# Side-chain changes in a nanobody designed against a Methylococcales toxin

A tyrosine stands out on a helical face of the target, a toxin from Methylococcales, with valine and phenylalanine nearby and several acidic residues along the same helix.

Target sequence (possibly a single domain): MQIKKTVLADEDLVDIYLYGSQNFGQSQAERYFAEINQAFSFLAVNPWVANERPEFVPPARIHPHGKHLIVYTVEDDFLLIVRVLHQRMDIKQHI

Starting nanobody (VHH) sequence: DVQLVESGGGLVQPGGSLRLSCAASESVYPPRVLAWYRQGPGEQRELVAVILKGSGAFYADSVKGRFTISRDNAKNMVYLLMSNLRPEDTAVYYCNRLVSEPWGQGTQVTVSS

Here is the predicted structure of the unmutated complex.
């Protein structure tokens, strides 16, 4: 399944990478960034591992990785990464 | 896949300027995020600057105020304007979509008197 990301998801990833580089060093940030991308690949093969959350419009699925939550939807031909939010953020305010 | 090709490097004196170019291959769409990295002799590759489509830029502390990243979406180009160059800026410079394999060949910048 092809992976696509929203503009906001791309910005989330840049923020995560830059924060990690500034606070934990570039090597740690690159490793964590690679782990998140591997999680996207896992979800592209196993898109149904998280249930749809009907409280979102449109309904979305949430998969935790590290300190972040991967918010995604399953489309006809692709997996859409909607956001990658810190686990303490209010998901409804950021979708 | 988008391929990125770096150019514009060369030999320059301390205090000089260079503009590096990153050309994205004609693809379905231009990349939303592009970054410049550099790798000096015997060093690890380090992030220099990041530009987002439609938003601002980030710079490493070592280059803030001296380097400017910009993009021309019509030409599918990203630039790094380097000013007030120092010997420690000597490196191979790469553009990339944030630690995305494969890396290009890069472009050599040498700052020496």
């Amino acid at each position: 399944m092809q992976i696509k990301k929203t503009v906001l998801a791309d910005e989330d990833l840049v923020d995560i990478y830059l924060y990690g580089s500034q606070n934990f060093g570039q090597s740690q940030a690159e490793r964590y960034f690679a782990e998140i991308n591997q999680a996207f690949s896992f979800l592209a093969v196993n898109p149904w591992v998280a249930n749809e959350r009907p409280e979102f419009v449109p309904p979305a699925r949430i998969h935790p990785h590290g300190k972040h939550l991967i918010v995604y939807t399953v489309e006809d031909d692709f997996l859409l990464i909607v956001r990658v939010l810190h686990q303490r953020m209010d998901i409804k305010q950021h979708i | 896949d988008v391929q990125l090709v770096e150019s514009g490097g060369g030999l320059v004196q301390p205090g000089g300027s260079l503009r590096l170019s990153c050309a994205a291959s004609e693809s379905v769409y231009p990349p939303r995020v592009l970054a410049w990295y550099r790798q000096g002799p015997g060093e690890q590759r380090e992030l220099v600057a990041v530009i987002l489509k439609g938003s601002g830029a980030f710079y490493a502390d070592s280059v803030k105020g001296r380097f400017t990243i910009s993009r021309d979406n019509a030409k599918n180009m990203v630039y790094l304007l380097m000013s007030n160059l120092r010997p420690e800026d000597t490196a191979v410079y790469y553009c990339n979509r944030l630690v995305s394999e494969p890396w290009g060949q890069g472009t050599q910048v040498t700052v020496s008197s």

All structures and binding outcomes described here were computed, and none was measured. Residues are numbered sequentially along each chain, without an antibody numbering scheme. Each mutant was built from, and compared with, the best design up to that point, called the current lead.

## Mutant 1

The binder's CDR2 received Lys53→Arg, Gly56→Ser and Phe58→Lys. Phe58 had rested against target Leu18, while the other two had made no consistent contact. This mutant was predicted to be a stronger binder than the starting design and became the current lead.

The binder shifted, and Lys58 lay against target Val14 and formed a salt bridge with Asp15. Ser56 grazed target Glu11, and Arg53 remained unengaged. Binder Leu47 now reached target Leu18, and binder Leu52 met target Asp10 and Glu11. A positive charge beside the acidic helix plausibly helped, although the three changes were not separated.

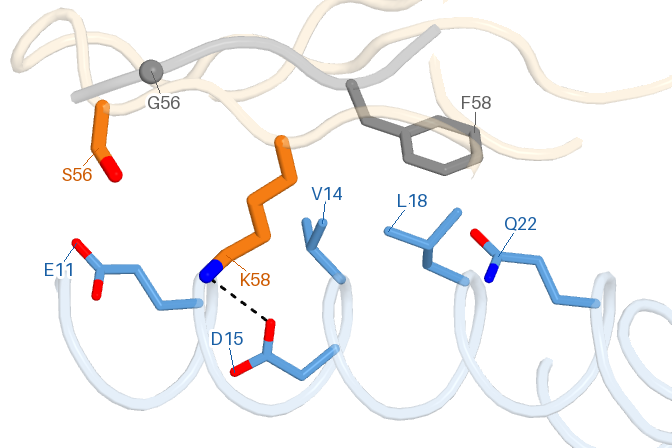
Phe58→Lys and Gly56→Ser near target Glu11, Val14, Asp15 and Leu18, with old side chains in gray, new ones in orange and target residues in blue. These views use one predicted model apiece and draw its polar contacts as dashes; the text follows the consensus of the predictions, so the two can differ.

## Mutant 2

Arg32→Ser, Leu52→Tyr and Val99→Gln were combined. In CDR1, Arg32 had hydrogen-bonded to the target backbone at Lys5 and Thr6 and paired with Asp10. Leu52 had touched target Asp10 and Glu11, and Val99 in CDR3 had touched target Tyr17, Glu30 and Phe33. The changes rendered the binder far less potent at binding in the prediction.

No reliable binding arrangement emerged. Losing a salt bridge while making a hydrophobic contact polar may have been too costly.

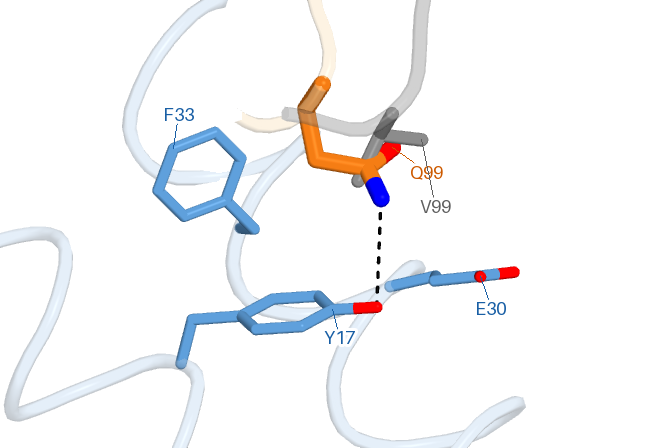
Val99→Gln with target Tyr17, Glu30 and Phe33.

## Mutant 3

The binder was altered by Leu98→Tyr in CDR3, where the leucine had lain against target Tyr17 and Phe33. Its predicted grip was greatly loosened.

The mutant could not be placed with confidence. Either the ring's bulk or its polar hydroxyl could have been unsuited to this hydrophobic patch.

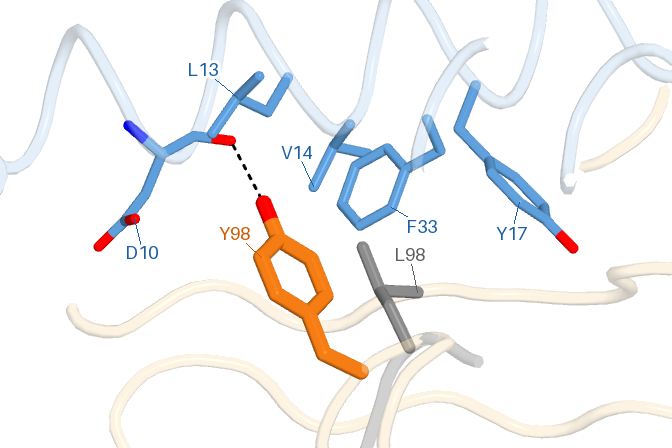
Leu98→Tyr with target Leu13, Val14, Tyr17 and Phe33.

## Mutant 4

Leu98→Phe replaced the same leucine beside target Tyr17 and Phe33. Relative to the current lead, this mutant was expected to bind better, and it was carried forward.

Phe98 kept both aromatic partners and added target Val14. Binder Arg53 gained hydrogen bonds to the target backbone at Lys5 and Thr6, and the backbone of binder Arg45 bonded to target Gln26. Meanwhile, binder Arg32 lost its bonds to target Lys5 and Asp10, and binder Tyr37 its bond to target Tyr17. The ring probably filled the patch more fully, which pointed to the hydroxyl as tyrosine's liability.

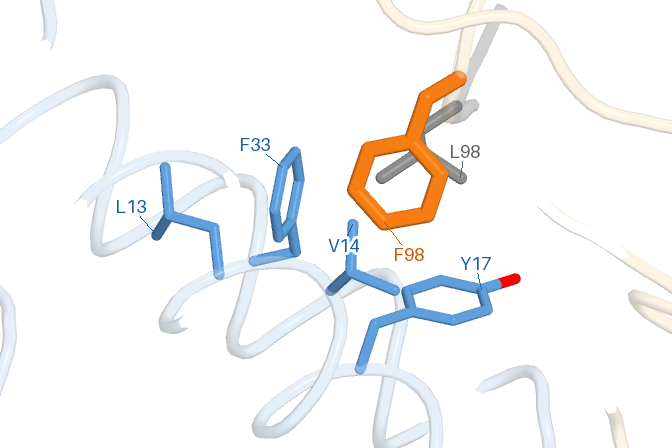
Leu98→Phe with target Leu13, Val14, Tyr17 and Phe33.

## Mutant 5

The changes were Val50→Phe, Leu52→Arg, Lys58→Tyr and Phe98→Thr. Val50 in CDR2 had contacted target Val14, and Leu52 target Asp10 and Glu11. Lys58 had formed salt bridges with target Glu11 and Asp15, and Phe98 had covered the hydrophobic patch. The mutant was computed to be a far weaker binder than the current lead.

It had no dependable pose. Crowding at position 50, loss of the lysine's charge and a smaller residue at 98 were all possible causes.

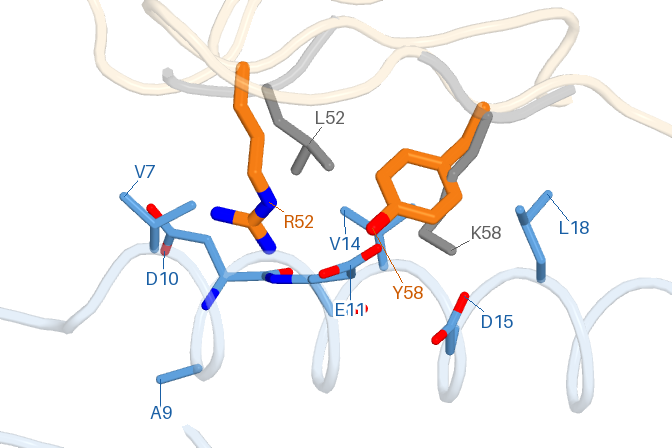
Lys58→Tyr and Leu52→Arg, superimposed on the earlier design's pose, near target Asp10, Glu11, Val14 and Asp15.

## Mutant 6

Leu52→Phe was made alone, at a position that had touched target Asp10 and Glu11. It left the binder's predicted binding about as strong as the current lead's and was not retained.

Phe52 additionally reached target Val14, and binder Arg32 regained its salt bridge to target Asp10. However, binder Arg53 lost its contacts with target Lys5, Thr6 and Val7, so gains and losses may have cancelled.

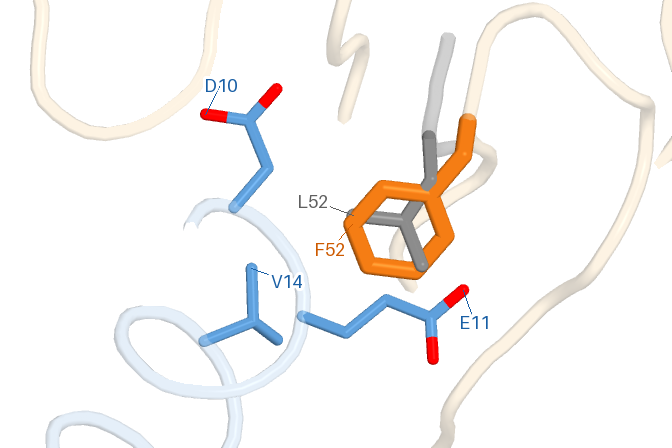
Leu52→Phe with target Asp10, Glu11 and Val14.

## Mutant 7

The binder was altered by Val99→Met, where valine had met target Tyr17 and Phe33. Its modelled grip stayed much as it was, and the current lead was kept.

Methionine touched the same two rings, suggesting that either hydrophobic side chain could serve.

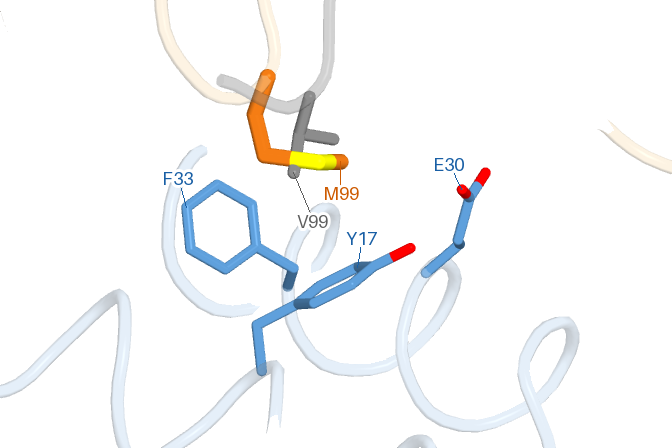
Val99→Met with target Tyr17, Glu30 and Phe33.

## Mutant 8

This mutant carried Val33→Pro, Leu52→Gln, Lys58→Arg and Tyr59→Met. Val33 in CDR1 had touched target Asp10, and Leu52 target Asp10 and Glu11. Lys58 had paired with target Glu11 and Asp15, while Tyr59 had only brushed target Leu18 and Gln22. Relative to the current lead, it was predicted to bind worse.

In a shifted pose, Pro33 met target Asp10, Glu11 and Val14, Gln52 met the latter two, and Met59 had no lasting partner. Arg58 kept the bridge to target Asp15 and reached Leu18 but lost Glu11. Binder Leu47 left target Leu18, and binder Arg53 lost its bonds to the target backbone. These losses may have outweighed new contacts from CDR1.

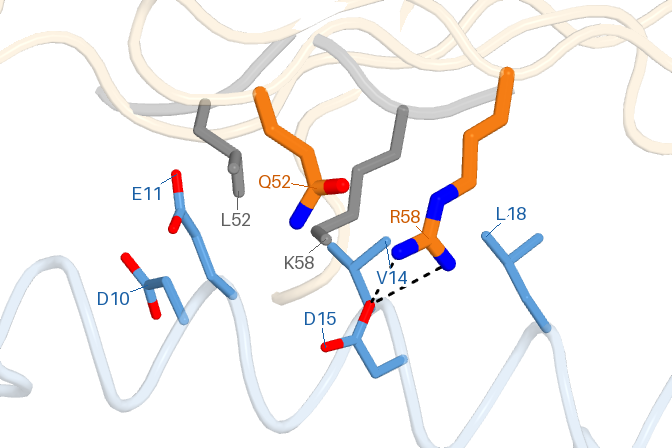
Lys58→Arg and Leu52→Gln with target Asp10, Glu11, Val14, Asp15 and Leu18.

## Mutant 9

Val50→Ile added one carbon to a side chain that had sat against target Val14. The mutant was predicted to be a far weaker binder than the current lead.

No trustworthy pose was found. So large an effect from so conservative a change suggested that there was little spare room at position 50.

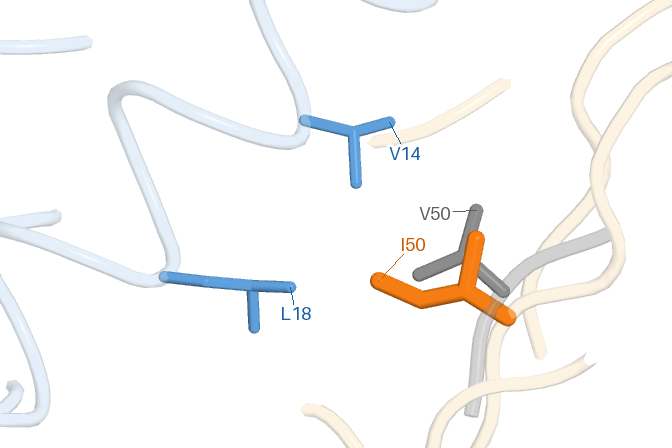
Val50→Ile with target Val14 and Leu18.

## Mutant 10

Leu52→Met, Tyr59→Arg and Phe98→Tyr were introduced together. Leu52 had adjoined target Asp10 and Glu11, Tyr59 had skimmed target Leu18 and Gln22, and Phe98 had covered target Val14, Tyr17 and Phe33. The changes were computed to render the binder much less potent at binding.

The binder's placement was uncertain. Tyr98 was a likely contributor, since it had been damaging by itself in mutant 3.

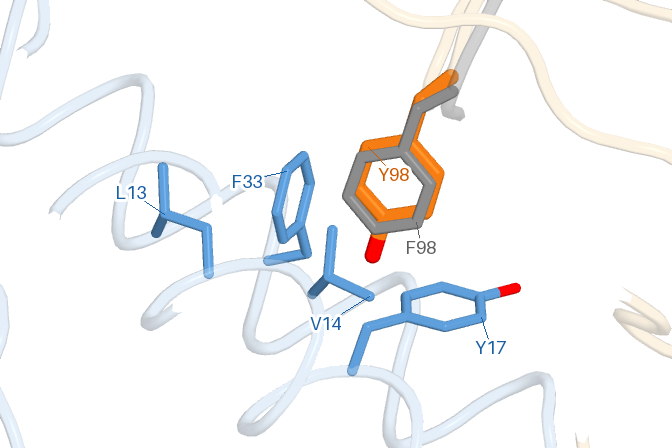
Phe98→Tyr, superimposed on the earlier design's pose, with target Leu13, Val14, Tyr17 and Phe33.

## Mutant 11

The binder was altered by Val50→Asn, Arg53→Lys and Phe98→Gln. Val50 and Phe98 had both touched target Val14 in the hydrophobic patch. Arg53 had bonded to the target backbone at Lys5 and Thr6, touched Val7 and paired with Asp10. The predicted grip was sharply loosened.

No well-defined complex resulted. Amides are costly to bury without hydrogen-bond partners, which may have counted against both Asn50 and Gln98.

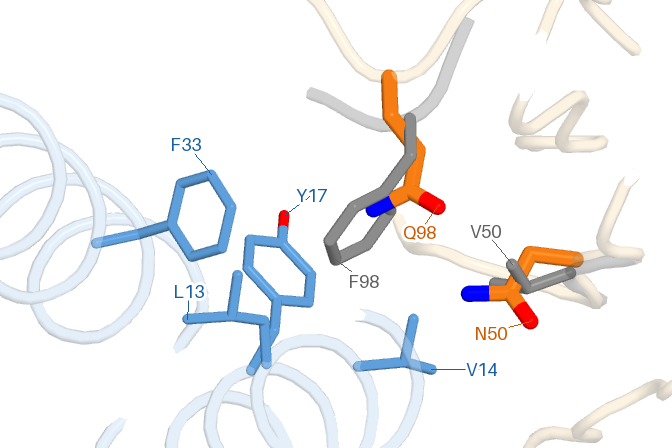
Phe98→Gln and Val50→Asn, overlaid on the earlier design's pose, with target Leu13, Val14, Tyr17 and Phe33.

## Mutant 12

Leu52→Phe, Arg53→Leu and Phe98→Lys replaced residues that had engaged, respectively, target Asp10 and Glu11, the target backbone and Asp10, and the hydrophobic patch. Relative to the current lead, the mutant was expected to bind far worse.

Its contacts could not be assigned reliably. Because Phe52 alone had been neutral, suspicion fell on the loss of arginine and on the charge at 98.

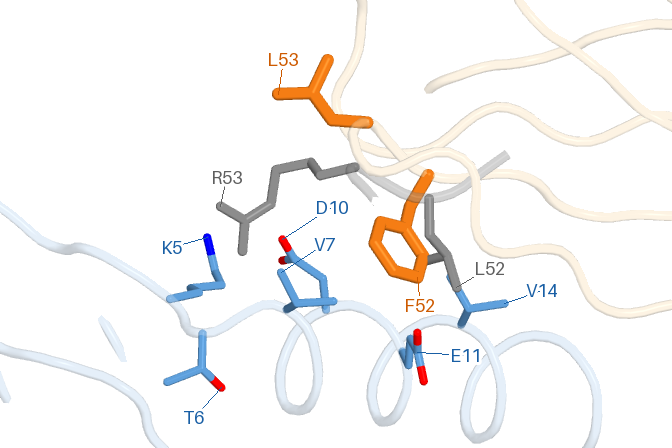
Leu52→Phe and Arg53→Leu with target Lys5, Thr6, Asp10 and Glu11.

## Mutant 13

The same positions received Leu52→Met, Arg53→Tyr and Phe98→Pro, replacing two partners of target Asp10 and the ring beside target Tyr17 and Phe33. This mutant was modelled as a much weaker binder than the current lead.

It adopted no convincing pose. Proline may have distorted CDR3, and tyrosine could not supply arginine's charge, but neither effect was isolated.

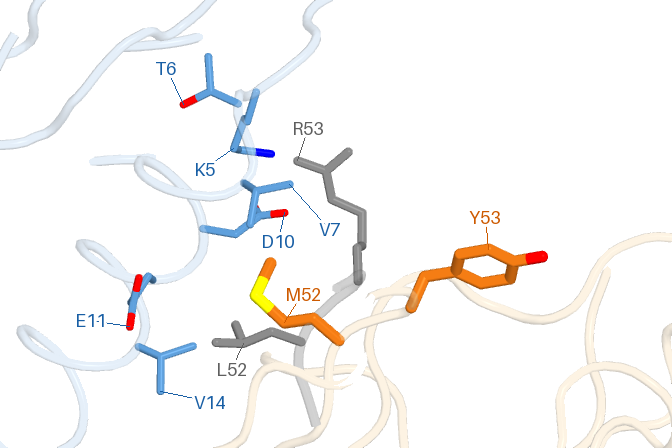
Leu52→Met and Arg53→Tyr, overlaid on the earlier design's pose, with target Lys5, Thr6, Asp10 and Glu11.

## Mutant 14

Leu52→Phe and Arg53→Leu, both at contacts with target Asp10, were joined by Phe98→Asp at the hydrophobic patch. Together they rendered predicted binding far weaker than that of the current lead.

The pose was again unresolved. Besides the loss of Arg53, a carboxylate would probably have been unfavorable on a nonpolar surface bordered by acids.

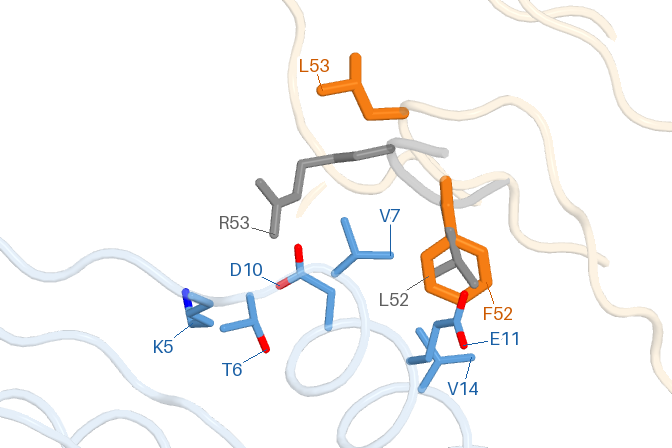
Leu52→Phe and Arg53→Leu near target Lys5, Val7, Asp10, Glu11 and Val14.

## Mutant 15

The binder was altered by Val50→Ala, Leu52→Phe and Ser100→Gly. Val50 had touched target Val14, Leu52 had touched target Asp10 and Glu11, and Ser100 in CDR3 had lacked a steady partner. The predicted grip was tightened, and this mutant became the current lead.

Ala50 still met target Val14, Phe52 spanned target Asp10, Glu11 and Val14, and Gly100 remained unengaged. Binder Ser56 gained a hydrogen bond to target Glu11, while binder Arg53 lost its bond to target Thr6. Alanine may have made room for the nearby ring, which had brought no gain alone, or glycine may have relaxed CDR3.

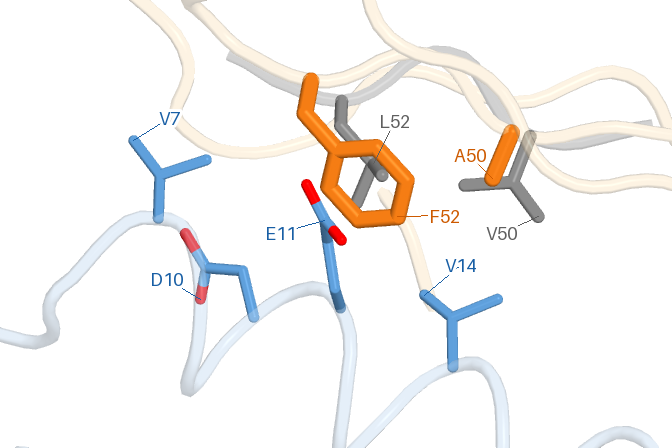
Leu52→Phe and Val50→Ala with target Val7, Asp10, Glu11 and Val14.

## Mutant 16

Pro31→Val, Arg32→Pro and Val33→Ile in CDR1 accompanied Val99→Met. Pro31 had made no stable contact, and Arg32 by then only grazed target Lys5 and Asp10. Val33 had touched target Asp10, and Val99 target Tyr17 and Phe33. Relative to the current lead, the mutant was predicted to bind better, and all four changes were kept.

Ile33 added target Val14, and Met99 added target Glu30. Val31 remained unengaged, and Pro32 brushed target Asp10. The longer side chains may have extended the packing, though Met99 alone had earlier been neutral. Arg32 was probably dispensable because Arg53 had taken over its role.

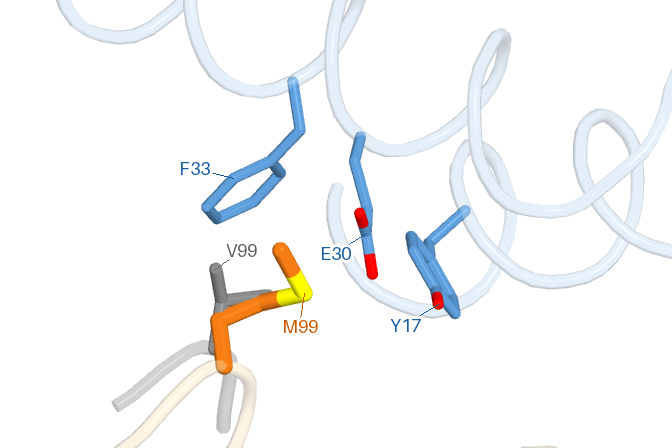
Val99→Met beside target Tyr17, Glu30 and Phe33.

## Mutant 17

The changes were Ala50→Val, Ser56→Lys and Met99→Val. Ala50 had touched target Val14, Ser56 had hydrogen-bonded to target Glu11, and Met99 had met target Tyr17, Glu30 and Phe33. The mutant was computed to be a weaker binder than the current lead.

Val50 retained target Val14, but Val99 no longer reached target Glu30. Lys56 formed a salt bridge with target Glu11, against which binder Lys58 ceased to pack. The new bridge and a few gains elsewhere apparently did not offset these losses or possible crowding at position 50.

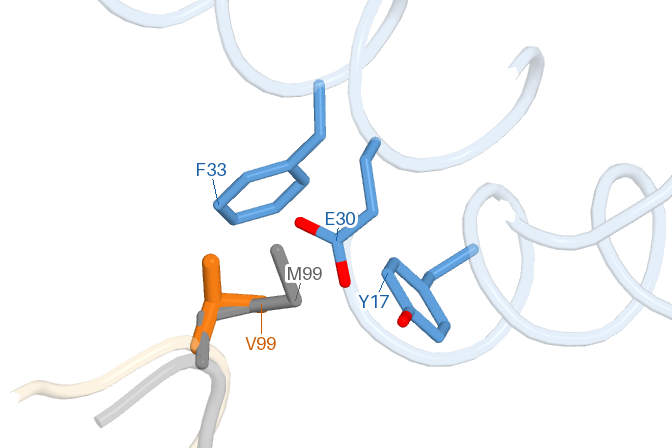
Met99→Val with target Tyr17, Glu30 and Phe33.

## Mutant 18

Ile33→Met, Arg53→Tyr, Ser56→Arg and Phe98→Leu were combined. Ile33 had touched target Asp10 and Val14, Arg53 had bonded to target Lys5 and Asp10, Ser56 had bonded to target Glu11, and Phe98 had covered the hydrophobic patch. The changes were predicted to render the binder far less potent at binding.

Met33 lost target Val14, and Tyr53 merely skimmed target Val7, although Arg56 paired with target Glu11. Leu98 touched target Leu13, Val14 and Phe33, but both it and binder Met99 lost target Tyr17. Withdrawal from that tyrosine and loss of the Arg53 bonds were plausible causes.

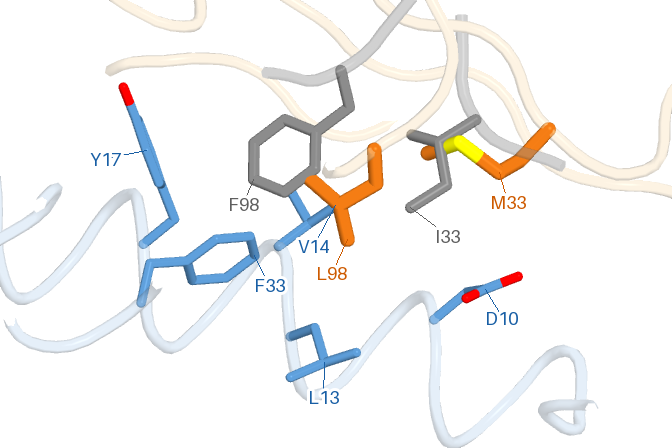
Phe98→Leu and Ile33→Met with target Asp10, Leu13, Val14, Tyr17 and Phe33.

## The final design and the target's preferences

Mutant 16 was the best design overall, combining its own changes with those of mutants 1, 4 and 15. It was predicted to bind far better than the starting nanobody, through a confidently modelled interface.

Final sequence: DVQLVESGGGLVQPGGSLRLSCAASESVYPVPILAWYRQGPGEQRELVAAIFRGSSAKYADSVKGRFTISRDNAKNMVYLLMSNLRPEDTAVYYCNRFMGEPWGQGTQVTVSS

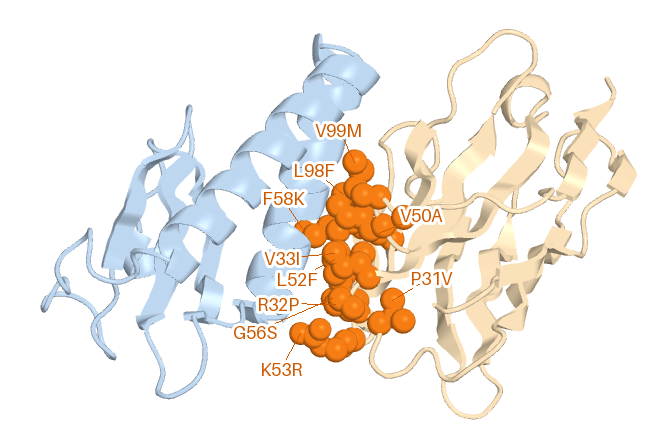
The final complex, with the target in pale blue, the binder in pale orange and side chains that differ from the start as orange spheres.

The predictions favored hydrophobic cover for target Val14, Tyr17 and Phe33. Phenylalanine at binder position 98 gave the only gain traced to a single change, and methionine or valine suited position 99. Around target Val14, the favored combination was a small Ala50 with the larger Phe52 and Ile33, while framework Leu47 covered target Tyr17 and Leu18.

Along the acidic edge, the predictions favored well-placed basic and polar groups. Binder Arg53 engaged target Asp10 and the Lys5 backbone, binder Ser56 bonded to target Glu11, and binder Lys58 paired with target Asp15. Mutants with an added salt bridge from position 56 fared worse, albeit alongside other changes.

The predictions argued most directly against tyrosine at binder position 98 and against enlarging position 50 beyond valine. On evidence from combined changes only, they also disfavored other polar residues, charges or proline at 98, and replacement of Arg53.